Student: I have a target and a starting antibody Fv, numbered sequentially along each chain. The target is the dinitrogenase iron-molybdenum cofactor biosynthesis domain-containing protein from Arcobacteraceae, perhaps one domain of it: MLRVVFPTNQKMSYLSVLESNFEESEYLTVLDLNGQNISDVQIIKNPHPNSAFEIVNECKQERFGVLILPENEELPLSELKKSGVSVFLTDSKKTVLDTYSDFINDKLHKLS
The starting heavy and light chains are: VH: EVQLQESGPSLVKPSQTLSLTCSVTGDSIGLLMNSWIRKFPGNKLEYMGYIFLNGETFYHPSLKSRISITRDTSKNQYYLQLNSVTTEDTATYYCASYLLYVWGAGTTVTVSS VL: DIVLTQSPATLSVTPGDSVSLSCRASQSVREVLHWYQQKSHESPRLLIKYADDLESGIPSRFSGSGSGTDFTLSINSVETEDFGMYFCQQSNSELFTFGGGTKLEIK

In silico complex, binder last:
């Protein structure tokens, strides 16, 4: 199961529009994927981790596999990659659902 | 590609329940969300509500006491029930998927004695 | 509810004219506003999503602009197949709302 995470301020599930980055988002909208299918969606209050260690630890605890955001922010990309977490940029602030559509169609820019 | 088709009665008597079915075919993203919209005589569109694949629903506040949107994921079908209809519920009813980007052909329902 | 007000209600034009259709929101919808065309006896057809993102398969004579509360759909050099109803719709809130429509007609 792959967990895909979006920075959001709205609690509208698939309809929430992405915020610029995780630092500015009040919530995390999380899609649980089973193969090519979404099996669940969750809204989690953003704990706003303050360090690279805390960011990586939250991803491990929550089993986050993919982070998607419109604007690059200072994320610990090397540590995330070592923990099996991929980070993607989207080119605009759309809904979670539209951004997910871009993700499965390989339209997003992967940071490596 | 996503395709949607509405089905159900074209005539319903006042105080009865209007029941419509939306059959969906196509890729999996088109199955994440199903919406119901109606167009009244005079071309006014009203969003009625949605259901997500996980079963969560949202309903228009003015309809909340008498609307139900449900699904059968094994059939890729979505259902609209509207209880206690009046002549003011006469409209063309559409189902739509994926943020309203794809709409069914619509079905006209008349509420009349 | 977020109210979308479209103007004009009816726009009579000759093929080849360029036109602009207005949609105003009662409060900000950011860029989360979409445009649809509906011809007689057809279902709505998506033209533009997120104010200015032209949907695949829609002719380039259609364009959109705006953000916040003030949005415009432009048709450069109207063709005979463009006559019909045009609706704006917002999905910035869970209660999606539609504008009252603009009828584009030949004259």
Where on the target do they sit?

Tutor: On a patch made mostly of loops. One stretch runs from Q10 to E19, with Y14 and L15 in the middle; another runs from S92 to T95 and leads into a helix with L97, D98, Y100 and S101. N37 and I38 lie on a neighbouring strand. So the surface mixes greasy residues with charges of both signs: E19 and D98 are acidic, K93 and K94 basic. Everything we discuss, structures and binding effects alike, is computed, and nothing has been measured in a laboratory.

Student: Start with heavy-chain L32I, in the first heavy-chain loop. What does that mutant do?

Tutor: It is expected to help, so it becomes the running best. L32 packs against the target's I38, L97 and Y100. I32 keeps I38 and L97 but touches Y14 instead of Y100. The two side chains are equal in size and greasiness, so the difference probably lies in shape, though the contacts alone don't settle it.

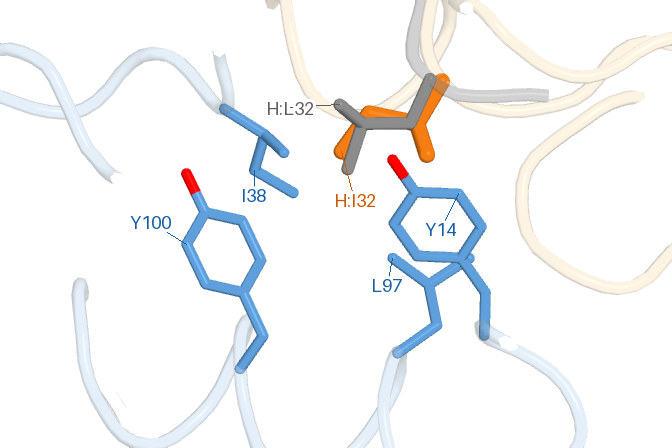
Heavy-chain L32I, with the old side chain in gray, the new one in orange and target residues Y14, I38, L97 and Y100 in blue. Dashes in these pictures mark polar contacts in a single prediction; the text goes by what most predictions agree on, which may be fewer bonds.

Student: Now two neighbours in the third light-chain loop, S91D and N92D together?

Tutor: The pair is expected to hurt, and the running best stays. Position 91 only grazes target M12 before and after, and position 92 keeps its backbone hydrogen bond to Q10. Elsewhere, light-chain R30 loses a hydrogen bond to Q10, and two packing contacts go. One likely reason is that two new negative charges face Q10 and M12, which are neutral and offer them no partner.

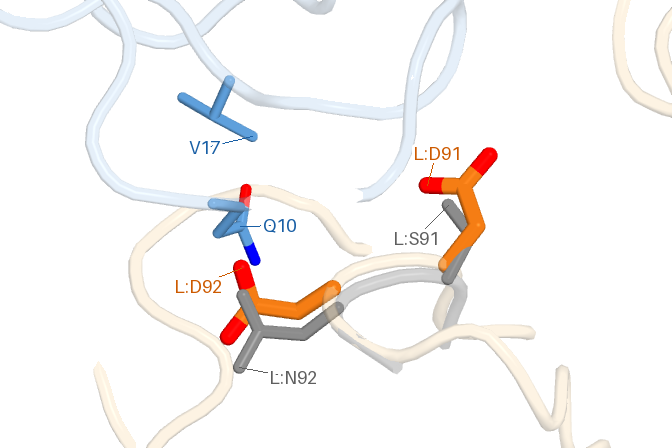
Light-chain S91D and N92D, with target residues Q10 and V17.

Student: And heavy-chain L53N, in the second loop, with light-chain E94Q, in the third?

Tutor: This mutant is expected to help, and both changes are carried forward. L53 makes only slight contact with target I38. N53 hydrogen-bonds to Y14, packs against it, and also bonds to the backbone of I38. Q94 still packs on M12, as E94 did, but without the charge. The polar asparagine probably contributes, though the changes came together and the credit can't be divided.

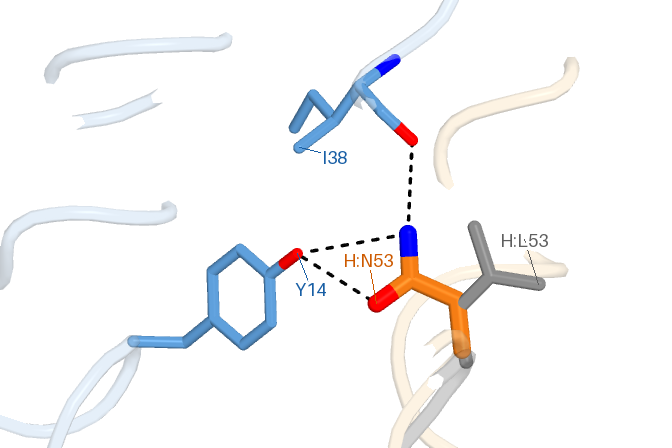
Heavy-chain L53N, with target residues Y14 and I38.

Student: Stay in that heavy-chain loop: F52L with N53D?

Tutor: That is expected to hurt badly, so neither change is kept. F52 packs on target Y14 and L15, while L52 here reaches only Y14. D53 still hydrogen-bonds to Y14 but loses the bond to the backbone of I38. I32 also lets go of I38. An acid may suit this spot less well than a neutral amide, but the pair doesn't show which change does the harm.

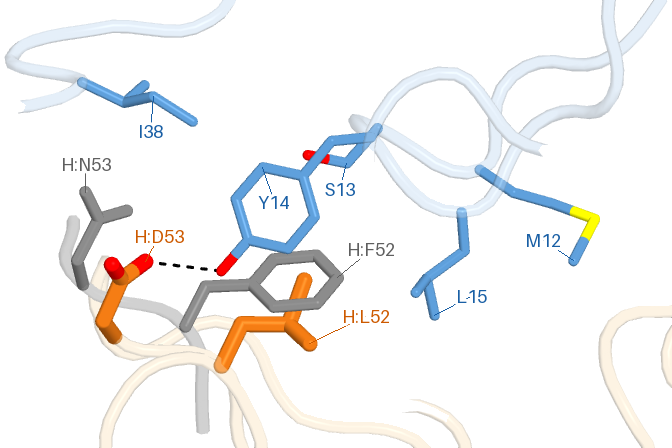
Heavy-chain F52L and N53D, with target residues M12, S13, Y14, L15 and I38.

Student: What about returning to position 32 with a ring, heavy-chain I32F?

Tutor: It is expected to hurt, and I32 stays. F32 still packs on target I38 and L97, but swaps Y14 for Y100, the same set of contacts the original leucine had. Heavy-chain Y98 even gains a hydrogen bond to the backbone of L97, which doesn't rescue the mutant. The ring is probably too bulky here.

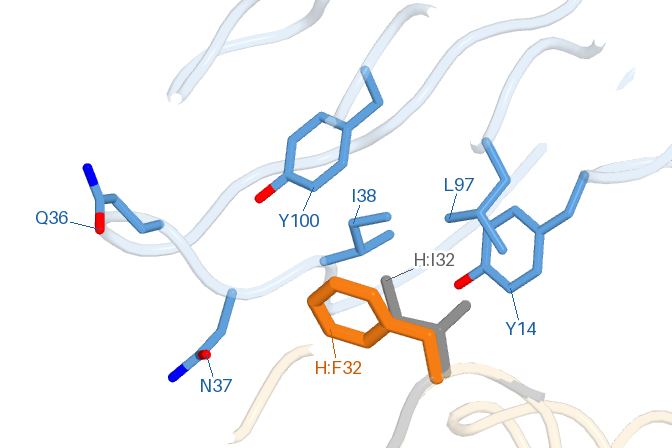
Heavy-chain I32F, with target residues Y14, Q36, N37, I38, L97 and Y100.

Student: Then something smaller: heavy-chain I32V, along with light-chain F96S in the third loop?

Tutor: No real change is expected, so the running best stands. V32 keeps all three of isoleucine's contacts, Y14, I38 and L97, which fits its similar branched shape. F96 packs on target L15, and S96 has no lasting contact. Heavy-chain Y98 also loses a hydrogen bond to D98. Those losses seem to cost little overall, but a small gain and a small loss could be cancelling out.

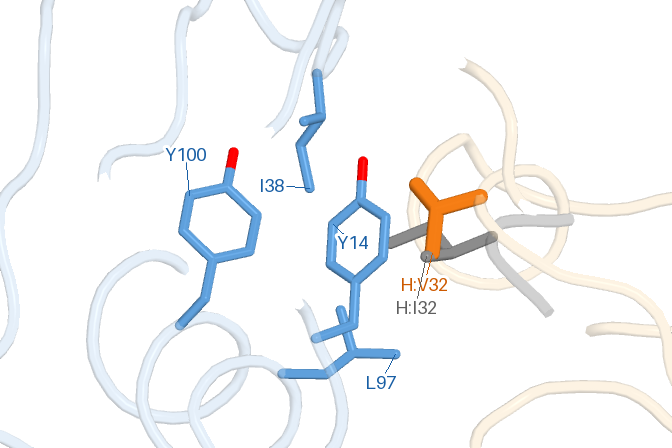
Heavy-chain I32V, with target residues Y14, I38, L97 and Y100.

Student: Try heavy-chain F52L again, this time with N53 left alone and light-chain N92Y added.

Tutor: This one is expected to help, and both changes join the running best. L52 now holds both target Y14 and L15, as F52 did. Y92 keeps the backbone hydrogen bond to Q10 and adds packing on V17, where its larger aromatic surface plausibly pays. Light-chain R30 gains a bond to the backbone of L18, while F96 loses L15. The pair shares the credit, but F52L is evidently tolerable, which throws more suspicion on N53D in the earlier failure.

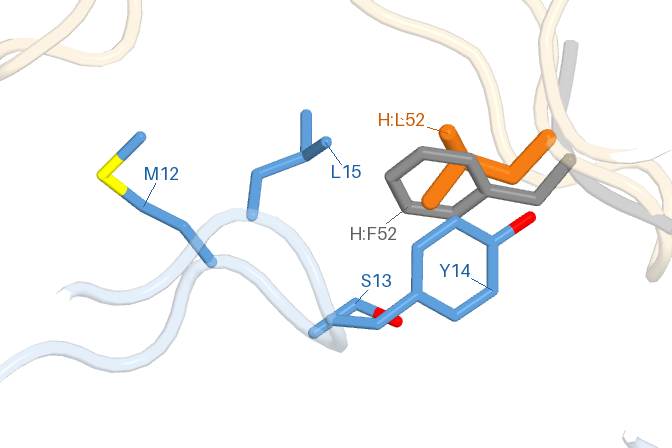
Heavy-chain F52L, with target residues M12, S13, Y14 and L15.

Student: Could heavy-chain position 53 take a big side chain, N53Y?

Tutor: It is expected to make no real difference, so N53 remains. The backbone hydrogen bond to target Y14 survives, but asparagine's side-chain bonds to Y14 and to the backbone of I38 are gone. In return, Y53 packs on Y14, I38, S39 and V41 and bonds to the backbone of V41. Extra surface seems to offset the lost polar contacts.

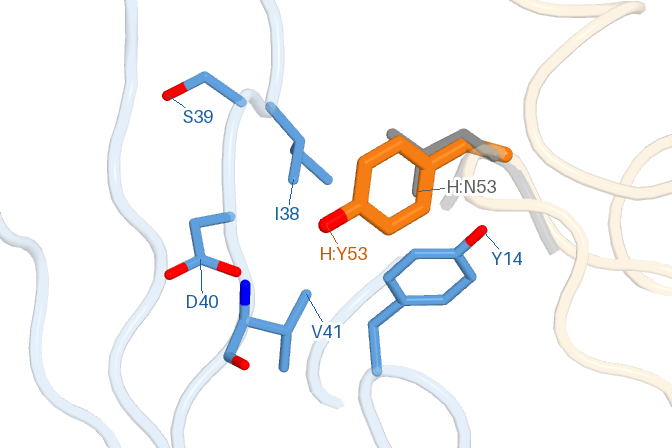
Heavy-chain N53Y, with target residues Y14, I38, S39, D40 and V41.

Student: Next, heavy-chain Y101R, in the third loop, with light-chain R30K, in the first?

Tutor: That mutant is expected to hurt badly and is dropped. Y101 hydrogen-bonds to target D98 and packs on it; R101 makes a salt bridge there instead. K30 keeps the salt bridge to E19 but loses R30's bonds to the backbones of L18 and S92. So matching charges isn't enough here, perhaps because arginine lacks tyrosine's ring and lysine has fewer hydrogen-bonding groups than arginine. The two effects can't be separated.

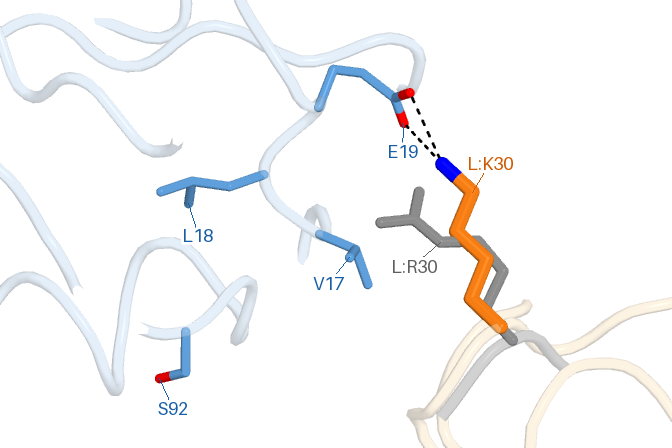
Light-chain R30K, with target residues V17, L18, E19 and S92.

Student: Two light-chain changes, then: V32P in the first loop and Y92M in the third.

Tutor: They are expected to hurt, and the running best holds. Oddly, the contacts hardly move: P32 and M92 both still pack on target V17, and the backbone bond to Q10 persists. Heavy-chain L99 even gains T95. The contacts don't explain the loss; proline's rigidity or the missing aromatic ring might.

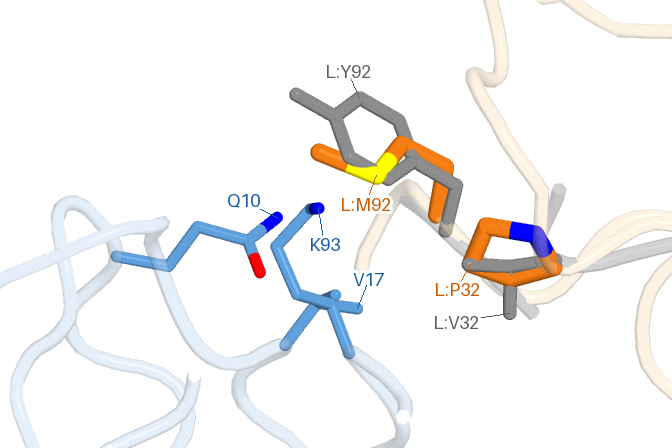
Light-chain V32P and Y92M, with target residues Q10, V17 and K93.

Student: What of two heavy-chain tyrosines, Y50I in the second loop and Y98W in the third?

Tutor: Expected to hurt badly, so both tyrosines stay. Y50 packs on target L15; Y98 packs on L97 and hydrogen-bonds to D98 and S101. For the mutant, the modelled placement is too uncertain to read new contacts from. Both replacements lose tyrosine's hydroxyl, which may matter most at position 98, beside polar partners.

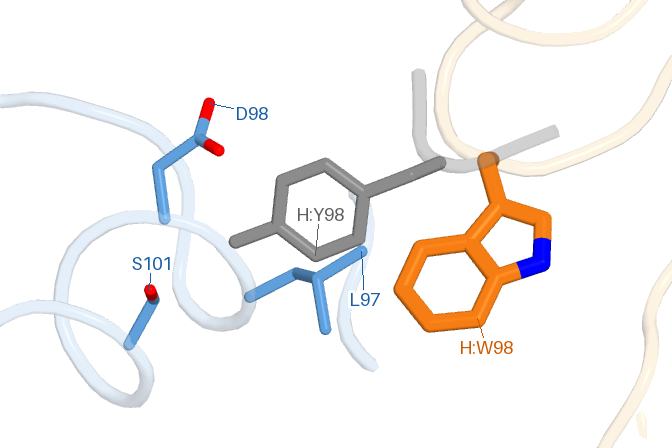
Heavy-chain Y98W, with target residues L97, D98 and S101.

Student: And heavy-chain N53D with Y101T?

Tutor: This is also expected to hurt badly, and nothing is carried forward. D53 keeps a hydrogen bond to target Y14 and packs on it, but loses its backbone bond there and the bond to the backbone of I38. T101 has no lasting contact, so Y101's hold on D98 disappears. Threonine is probably too small to replace that ring, though N53D may share the blame.

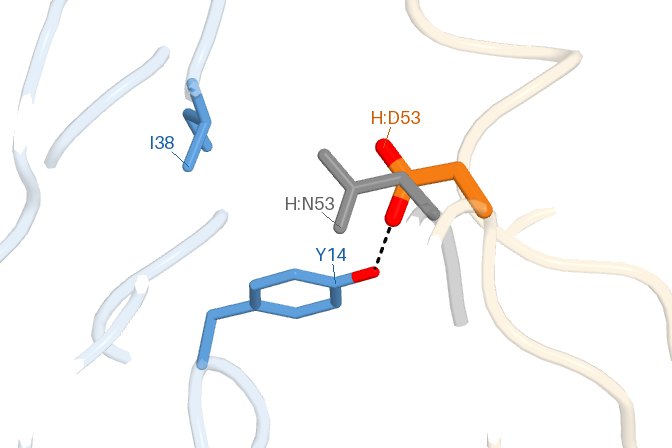
Heavy-chain N53D, with target residues Y14 and I38.

Student: Consider heavy-chain S28T, in the first loop, with light-chain Y50P, in the second.

Tutor: The mutant is expected to hurt badly, and is set aside. Light-chain Y50 packs on target K93, K94 and D98 and hydrogen-bonds to T95 and D98. P50 has none of that; the whole antibody settles differently, with P50 against K11. S28 only brushes N37, and T28 loses even that. Proline can't supply tyrosine's ring or hydroxyl, the likelier problem.

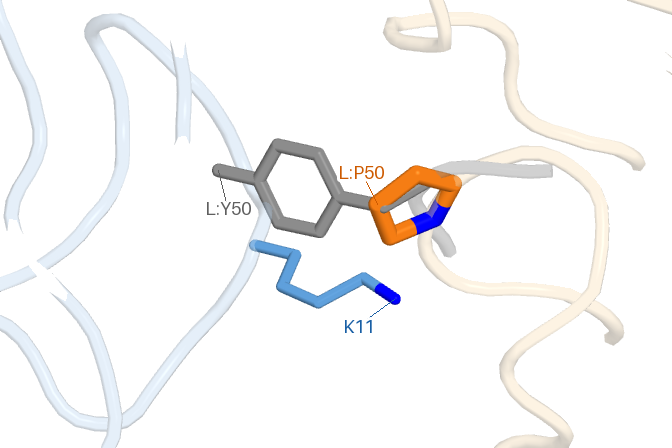
Light-chain Y50P, with the old binder laid onto the new pose and target residue K11.

Student: Does light-chain Y92W do anything?

Tutor: Expected to be neutral, so Y92 stays. W92 keeps the backbone hydrogen bond to target Q10 and the packing on V17, and packs on Q10 too. Both are large aromatics, which probably explains why they rank alike.

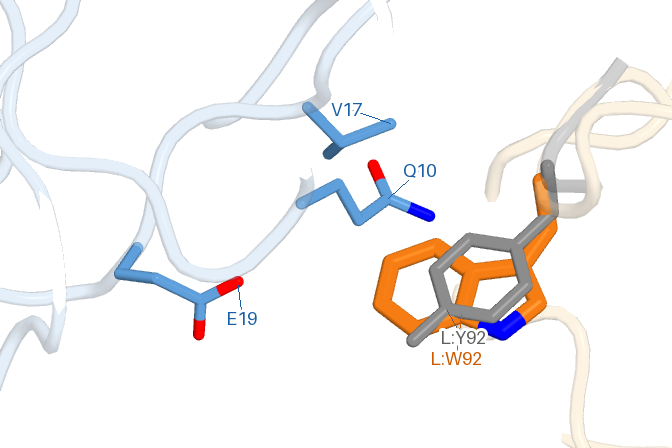
Light-chain Y92W, with target residues Q10, V17 and E19.

Student: And position 52 in both chains: heavy-chain L52T with light-chain D52L?

Tutor: Together they are expected to hurt, and the running best is unchanged. Heavy-chain T52 keeps target Y14 but loses L15, while light-chain L52 gives up D52's salt bridge with K93. Light-chain F96 regains L15, without making up the difference. A smaller, more polar side chain facing L15 and a lost charge pair both look costly, in unknown proportions.

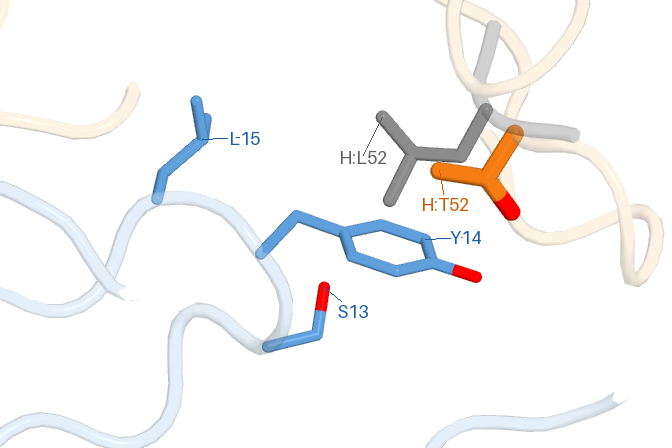
Heavy-chain L52T, with target residues S13, Y14 and L15.

Student: So which design comes out on top?

Tutor: The mutant that brought in heavy-chain F52L and light-chain N92Y. With the earlier heavy-chain L32I and L53N and light-chain E94Q, it differs from the start at five positions and is predicted to bind far better. Its chains are: VH: EVQLQESGPSLVKPSQTLSLTCSVTGDSIGLIMNSWIRKFPGNKLEYMGYILNNGETFYHPSLKSRISITRDTSKNQYYLQLNSVTTEDTATYYCASYLLYVWGAGTTVTVSS VL: DIVLTQSPATLSVTPGDSVSLSCRASQSVREVLHWYQQKSHESPRLLIKYADDLESGIPSRFSGSGSGTDFTLSINSVETEDFGMYFCQQSYSQLFTFGGGTKLEIK

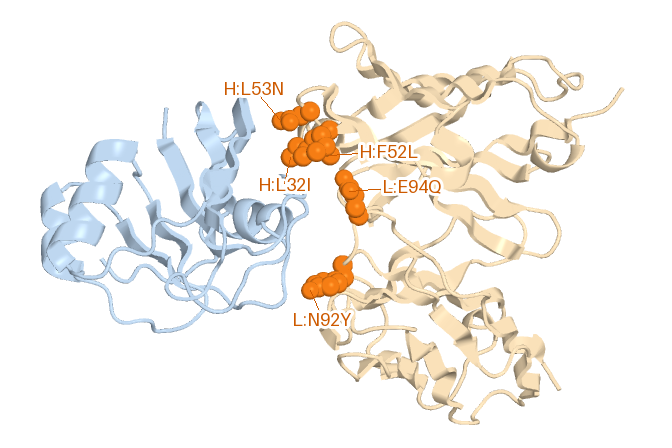
The whole final complex, with the target in pale blue, the binder in pale orange and the side chains that differ from the start as orange spheres.

Student: What does this target want from a binder, then?

Tutor: The predictions favor a few habits. At heavy-chain 32, facing Y14, I38 and L97, use a compact branched side chain: isoleucine does better than leucine or phenylalanine, and valine looks tolerable. At heavy-chain 52, keep something greasy for Y14 and L15; leucine works, while threonine was in a pair that lost. At heavy-chain 53, asparagine or tyrosine serves, and aspartate sat in two badly losing pairs, though never alone.

Around D98, keep the tyrosines at heavy-chain 98 and 101 and light-chain 50, which combine a ring with hydrogen bonding. Every mutant that replaced one fared badly, always alongside another change. Heavy-chain Y50, against L15, carries the same caution.

On the light chain, put a large aromatic at 92, over V17; aspartate and methionine there both came in losing pairs. Keep R30 for E19 and D52 for K93, since charge pairing seems to suit those spots. Avoid adding acids near Q10 and M12, and don't expect a salt bridge to D98 to replace a tyrosine.